The target is an alpha/beta fold hydrolase from Limosilactobacillus fermentum: MELRADDGLRLNYQVVGHGQSLVFIHGFGGYQQVWTCQVEYFTSHGYQVVTYDQRNHGASQFDPNLDSIHRLSRDLQELLALPTITPPS

The starting binder is a 122-residue nanobody: QVQLVESGGGLVQAGGSLRLSCAASGSTLSGLNTGWYRQAPGKQRELVAVIYSDGDTYYADSVEGRSTISSDNAKNTVYLQLSSLKPEDTAVYYCNALEFVPGEGLLVFAYWGQGTQVTVSS

Backbone model:
Amino acid sequence: MELRADDGLRLNYQVVGHGQSLVFIHGFGGYQQVWTCQVEYFTSHGYQVVTYDQRNHGASQFDPNLDSIHRLSRDLQELLALPTITPPS
Amino acid sequence: QVQLVESGGGLVQAGGSLRLSCAASGSTLSGLNTGWYRQAPGKQRELVAVIYSDGDTYYADSVEGRSTISSDNAKNTVYLQLSSLKPEDTAVYYCNALEFVPGEGLLVFAYWGQGTQVTVSS
Repeated sequence: MELRADDGLRLNYQVVGHGQSLVFIHGFGGYQQVWTCQVEYFTSHGYQVVTYDQRNHGASQFDPNLDSIHRLSRDLQELLALPTITPPS
Repeated sequence: QVQLVESGGGLVQAGGSLRLSCAASGSTLSGLNTGWYRQAPGKQRELVAVIYSDGDTYYADSVEGRSTISSDNAKNTVYLQLSSLKPEDTAVYYCNALEFVPGEGLLVFAYWGQGTQVTVSS
């Protein structure tokens, strides 16, 4: 699935399961599939699990001007606005 | 666990102002990223404003120039001041806080409040 960030960059993400949302964020140089085992575990235990490829990683688009951790944090916050990601009860 | 409680909503005439509050218990908000979101009837939830752990802020275009997000760490509270309110600002406003747990990569817990209704009449 793709999120279009407010600067137009497309980010690849997955949402699996239902319940309280957990977000797993890969480290520098990684990609979202590093979490495959954790996704299977937590979705089987009543969590909604969200993973994504950060900009410049995996299937997400490259941003040659990326110079701020605020942009990365805002990407997460825009992701959490998606209707498929359940607010807590 | 972390609980967030929004307050300060209500009915206000167009052109008016409100200050929304997000009070936390169970953990401190200092050092966290705190955001305000809103959802109007029949619309998707949208990001409104963010205050980052370093004190910097972000505002969505729809509220730029009409809003201020701030924190009072002594009261463990984040505020959203809205001014020049329009009927389009009518929505339930939610605060959220992100707790980052380092490890092999990064786990994030997202905490949400129950929401506070803002209604702007023309």

The site combines a target helix running through H70, S73, R74, L76, Q77 and L80 with a hydrophobic strand, L22 to I25, and nearby loops. The nanobody sets CDR2 and part of its framework against the helix, while CDR3 pairs with the strand through backbone hydrogen bonds. Numbering is sequential along each chain, with no antibody scheme applied.

All structures and all gains or losses in binding described here are computed, and none has been checked by experiment. Each variant is made from, and compared with, the best design so far, called the template.

Variant 1 carries Y52→L in CDR2 with L107→I and F109→I in CDR3, and is a better predicted binder than the starting design. L52 covers target H70 and S73 as the tyrosine did. I107 keeps target F24 and trades L22 for W35, while I109 keeps target L22 and adds Q20. The backbone of binder A110 gains a hydrogen bond to Q20, though binder N33 loses its bond to S73. Beta-branched isoleucines may suit the extended CDR3 backbone, but no single mutation can be credited. This variant becomes the template.

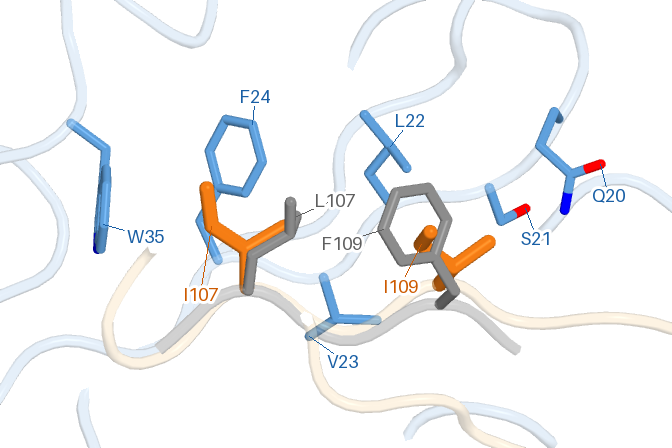
L107→I and F109→I beside target Q20, L22, F24 and W35, with old side chains in gray, new ones in orange and target residues in blue. Each close-up shows one of several predicted models, with close polar atoms joined by dashes; the text counts only contacts that most of the models share.

Variant 2, with D54→P and L98→P, scores far below the template. Beforehand, binder D54 only grazes target H70, and L98 in CDR3 rests on target L76 and L80. The mutant cannot be placed reliably on the target, so its contacts are unknown. Proline restricts the backbone and removes an amide hydrogen, which could distort either CDR.

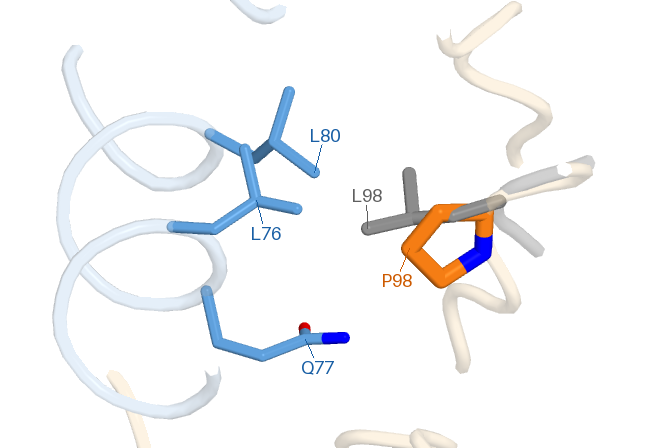
L98→P near target L76, Q77 and L80.

Variant 3 pairs Y58→D with I107→Y and is predicted to weaken binding. In CDR2, D58 replaces the tyrosine's packing against target R74 with a salt bridge. Y107 stays on target F24 but no longer reaches W35, and binder A110 loses its hydrogen bond to Q20. An exposed charge pair may not repay the lost packing, although the two mutations are not separated.

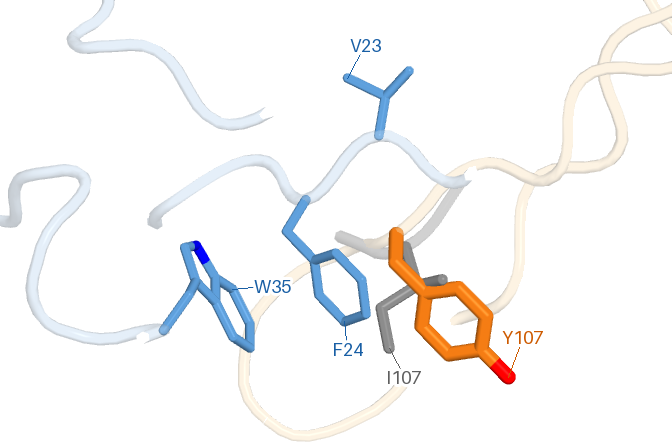
I107→Y with target V23, F24 and W35.

In variant 4, the combination of D54→H and Y111→T is computed to be unfavorable. Both original residues lie at the fringe of the interface, D54 by target H70 and Y111, in CDR3, by target Q20. No dependable model of the new complex emerges, so contacts cannot explain the decline.

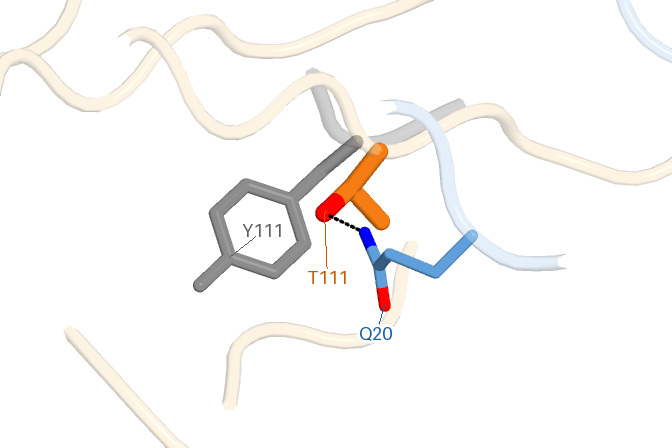
Y111→T next to target Q20.

Variant 5 combines T34→S, Y58→F and I109→Y, and scores about level with the template. Position 34 in CDR1 has no lasting contact with either side chain. F58 only brushes target H70 and R74, where the tyrosine lay against R74, and Y109 keeps target L22 but leaves Q20. Binder R45 gains a hydrogen bond to the backbone of target L80, so small changes may cancel. The template is unchanged.

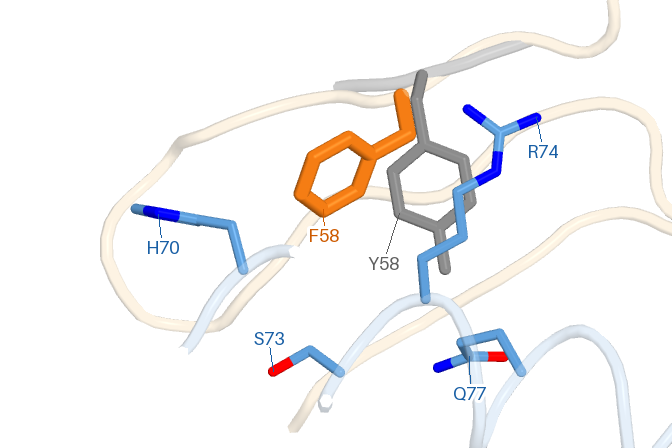
Y58→F facing target H70, S73, R74 and Q77.

Variant 6 has the single mutation L98→N, which is predicted to strengthen binding greatly. The leucine made nonpolar contact with target L76 and L80, whereas the asparagine hydrogen-bonds to target Q77. Packing shifts around it: binder L47, D54 and F100 pick up target E78, H70 and I25, respectively, while binder Q44, L106 and I109 give up packing against P83, I25 and Q20.

The gain belongs to this mutation alone. A likely reason is that an amide gives Q77 a polar partner within the interface, which leucine cannot supply. N98 is carried forward in the new template.

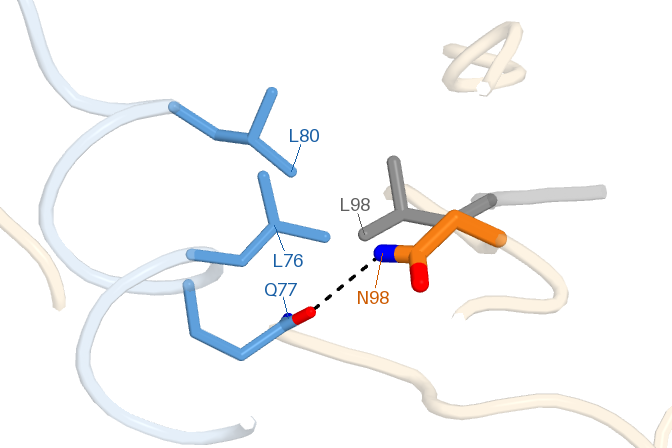
L98→N alongside target L76, Q77 and L80.

Variant 7 introduces L52→E, Y58→F and G103→D, and is a much poorer predicted binder. E52 adds hydrogen bonds to target H70 and S73, and F58 remains against R74. In CDR3, however, D103 loses the backbone hydrogen bond that glycine made with target F28, and neighboring binder P102 comes off target L72. Disturbance of this turn is a plausible cost, as is stripping water from the new carboxylates.

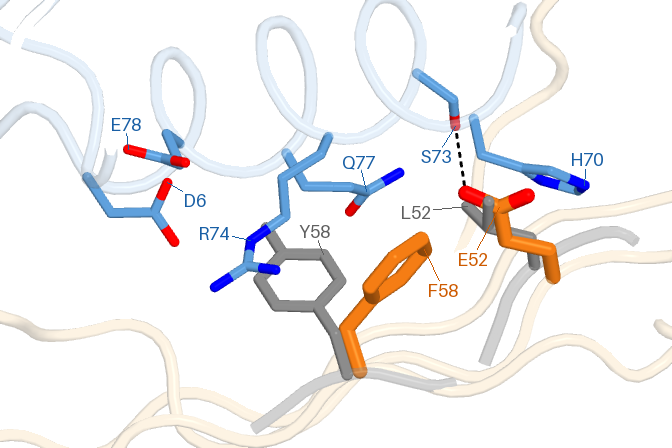
L52→E and Y58→F among target D6, H70, S73 and R74.

With G103→R and L106→G, variant 8 is far inferior by the score. Both positions keep their backbone hydrogen bonds, to target F28 and I25 respectively, and R103 even adds packing against F28. The contacts do not account for the drop. Glycine may be needed for the shape of the turn at 103 yet make the paired strand too flexible at 106.

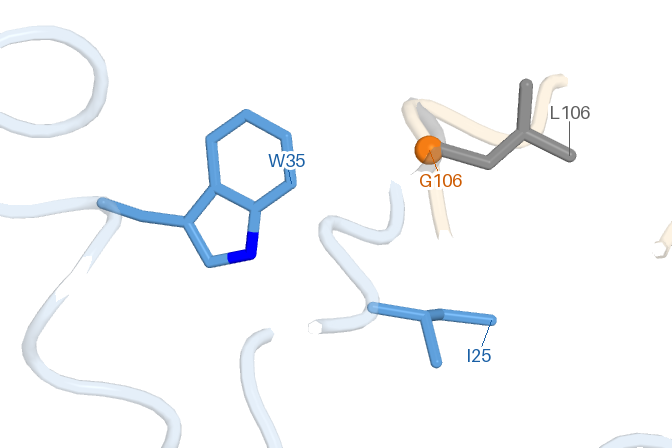
L106→G near target I25 and W35.

Variant 9 makes N98→L and E104→D, and scores far below the template. L98 returns to target L76 and L80 at the expense of the hydrogen bond to Q77. The shorter D104 loses the glutamate's faint contact with target I25 and G27, and binder L52 and D54 lose packing against S73 and H70. Given variant 6, the reversal at 98 is probably the main cause.

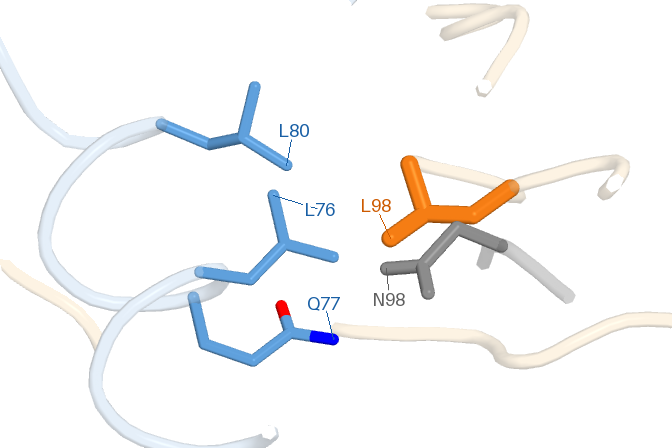
N98→L with target L76, Q77 and L80.

Variant 10 changes only I109→D, which is computed to be unfavorable. The aspartate still touches target L22 and adds a hydrogen bond to Q20, while binder I107 also reaches L22. Placing a charge against the hydrophobic strand may cost more in lost hydration than the new bond returns.

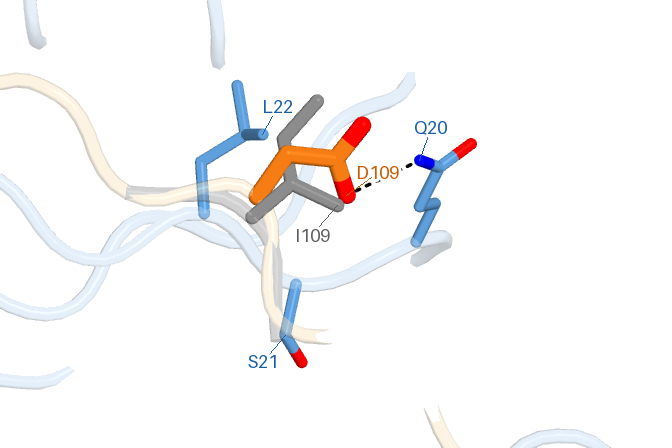
I109→D beside target Q20, S21 and L22.

Variant 11, carrying V50→L and G103→N, is predicted to weaken binding sharply. In CDR2, L50 keeps the valine's contact with target Q77 and extends to R74. N103 loses the backbone bond to target F28 and only skims G27, F28 and I69, while binder P102 also leaves F28. The turn is again suspect, though crowding by the larger residue at 50 cannot be excluded.

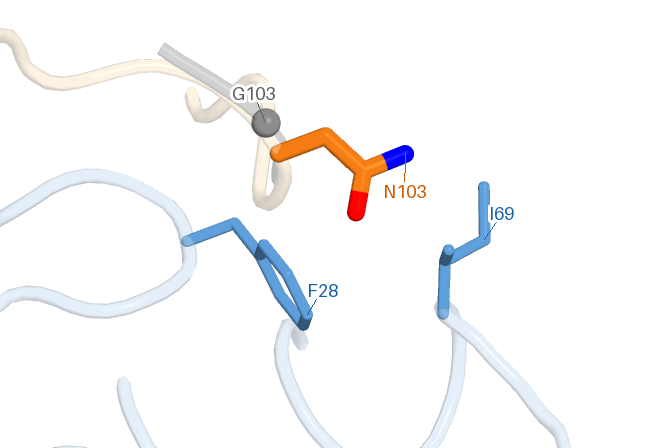
G103→N near target F28 and I69.

Variant 12 places T34→R and G35→D in CDR1 and is a far poorer predicted binder. Both original residues are in marginal contact with target Q77. R34 finds no stable partner on the target, and D35 presses against Q77, while binder L47, L52 and D54 lose packing against E78, S73 and H70. A charged side chain where glycine had none may push the nanobody out of its fit along the helix.

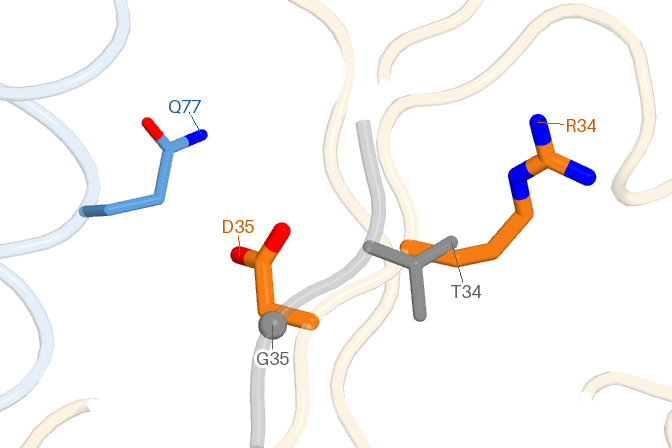
T34→R and G35→D with target Q77.

Variant 13 consists of F100→W in CDR3 and is inferior by the score. The phenylalanine bridges strand and helix, touching target I25, S73 and L76. Tryptophan keeps these and adds Q54 and L72, but binder L47 loses contact with target Q77. The larger ring may fit only by shifting the rest of the interface.

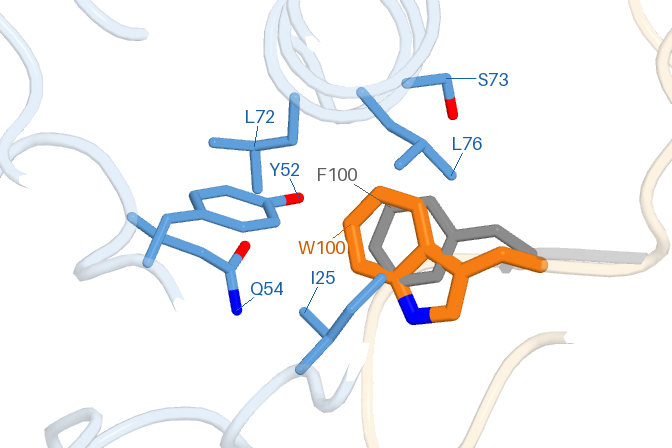
F100→W among target I25, Q54, L72, S73 and L76.

In variant 14, P102→T together with I109→W is computed to be strongly unfavorable. The proline lies against target F28, I69 and L72, and threonine retains only the latter pair. W109 spreads from target L22 to Q20 and Y47. Meanwhile binder L47 leaves target Q77 and E78, and binder A110 leaves L80. A looser turn, excess bulk at 109, or both could be responsible.

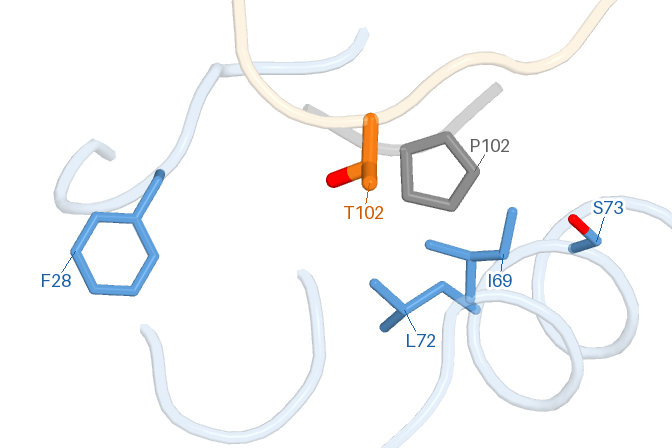
P102→T beside target F28, I69, L72 and S73.

Variant 15 brings Y58→H and L106→V, and scores above the template. H58 preserves the packing against target R74 and adds hydrogen bonds to D6 and R74. V106 maintains the backbone bond to target I25, although binder V108 loses its packing there and binder L47 leaves E78. Histidine offers a ring that can both donate and accept hydrogen bonds, and valine favors strand geometry, so either could contribute. Both mutations enter the template.

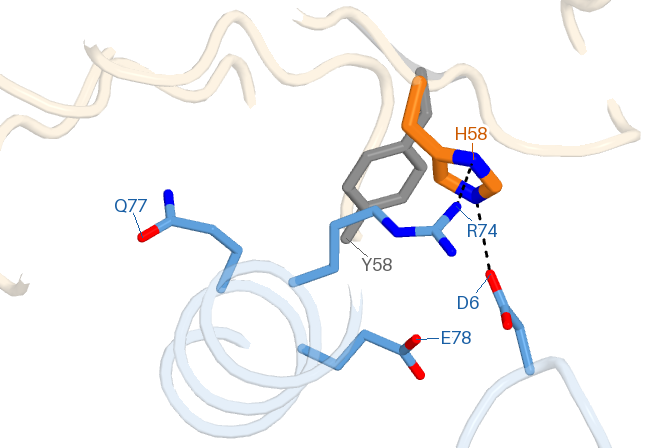
Y58→H with target D6, R74, Q77 and E78.

Variant 16 combines T34→V, L52→Y and N98→L, and is predicted to weaken binding by a wide margin. Position 34 stays clear of the target, and Y52 covers target H70 and S73 as leucine did. L98 again exchanges the bond to target Q77 for contact with L76 and L80. Binder H58 also loses its bond to D6, and binder F100 comes off I25 and S73. Variants 6 and 9 point to position 98 as the likeliest cause.

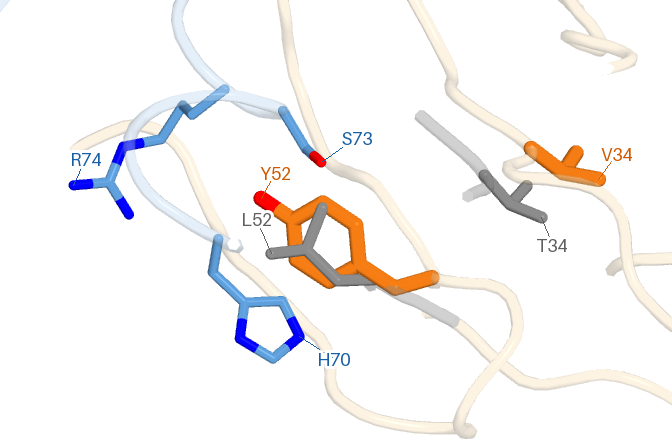
L52→Y and T34→V shown with target H70, S73 and R74.

Variant 17, with G35→A and G103→Y, scores far below the template. Y103 keeps the backbone bond to target F28 and lays its ring against F28 and L72, but binder P102 loses F28. A35 comes into light contact with target Q77, and the hydrogen bond from binder N98 to Q77 disappears. Even a methyl group at 35 may disturb that pairing, though its effect cannot be separated from the change at 103.

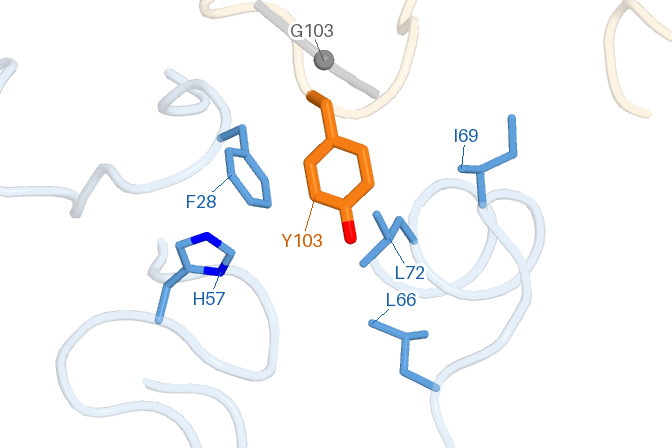
G103→Y near target F28, I69 and L72.

The best design overall is variant 15, a far better predicted binder than the start, carrying Y52→L, Y58→H, L98→N, L106→V, L107→I and F109→I: QVQLVESGGGLVQAGGSLRLSCAASGSTLSGLNTGWYRQAPGKQRELVAVILSDGDTHYADSVEGRSTISSDNAKNTVYLQLSSLKPEDTAVYYCNANEFVPGEGVIVIAYWGQGTQVTVSS

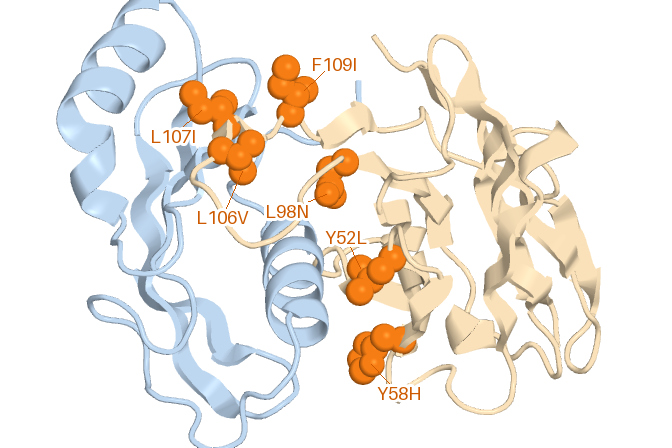
The whole final complex, with the target in pale blue, the binder in pale orange and side chains that differ from the start as orange spheres.

Against this target, the predictions favor a binder that meets the helix's polar residues with polar partners and the strand with compact hydrophobic ones. The clearest preference is for asparagine over leucine at binder position 98, where it hydrogen-bonds to target Q77, with binder Y37, L47 and V50 gathered around the same residue. Further along the helix, the favored design has L52 and D54 at target H70, and H58 bonding to target D6 and R74.

Along the strand, the predictions favor backbone pairing of binder positions 106 and 108 with target I25 and V23, within a beta-branched run of V106, I107, V108 and I109 whose isoleucines cover target L22, F24 and W35. The gains involving 52, 58, 106, 107 and 109 all come from combined mutations, so their individual shares are uncertain. Between strand and helix, the preferred binder residues are F100, P102 and G103, the last bonding through its backbone to target F28.

The predictions argue against aspartate at binder 109 and tryptophan at 100, each unfavorable on its own despite added contacts. Every variant that replaces G103 or G35 scores far lower, always alongside other mutations, so both glycines are best kept. New contacts alone are a poor guide, and the favored design keeps the Q77 pairing, the CDR3 turn and the strand intact together.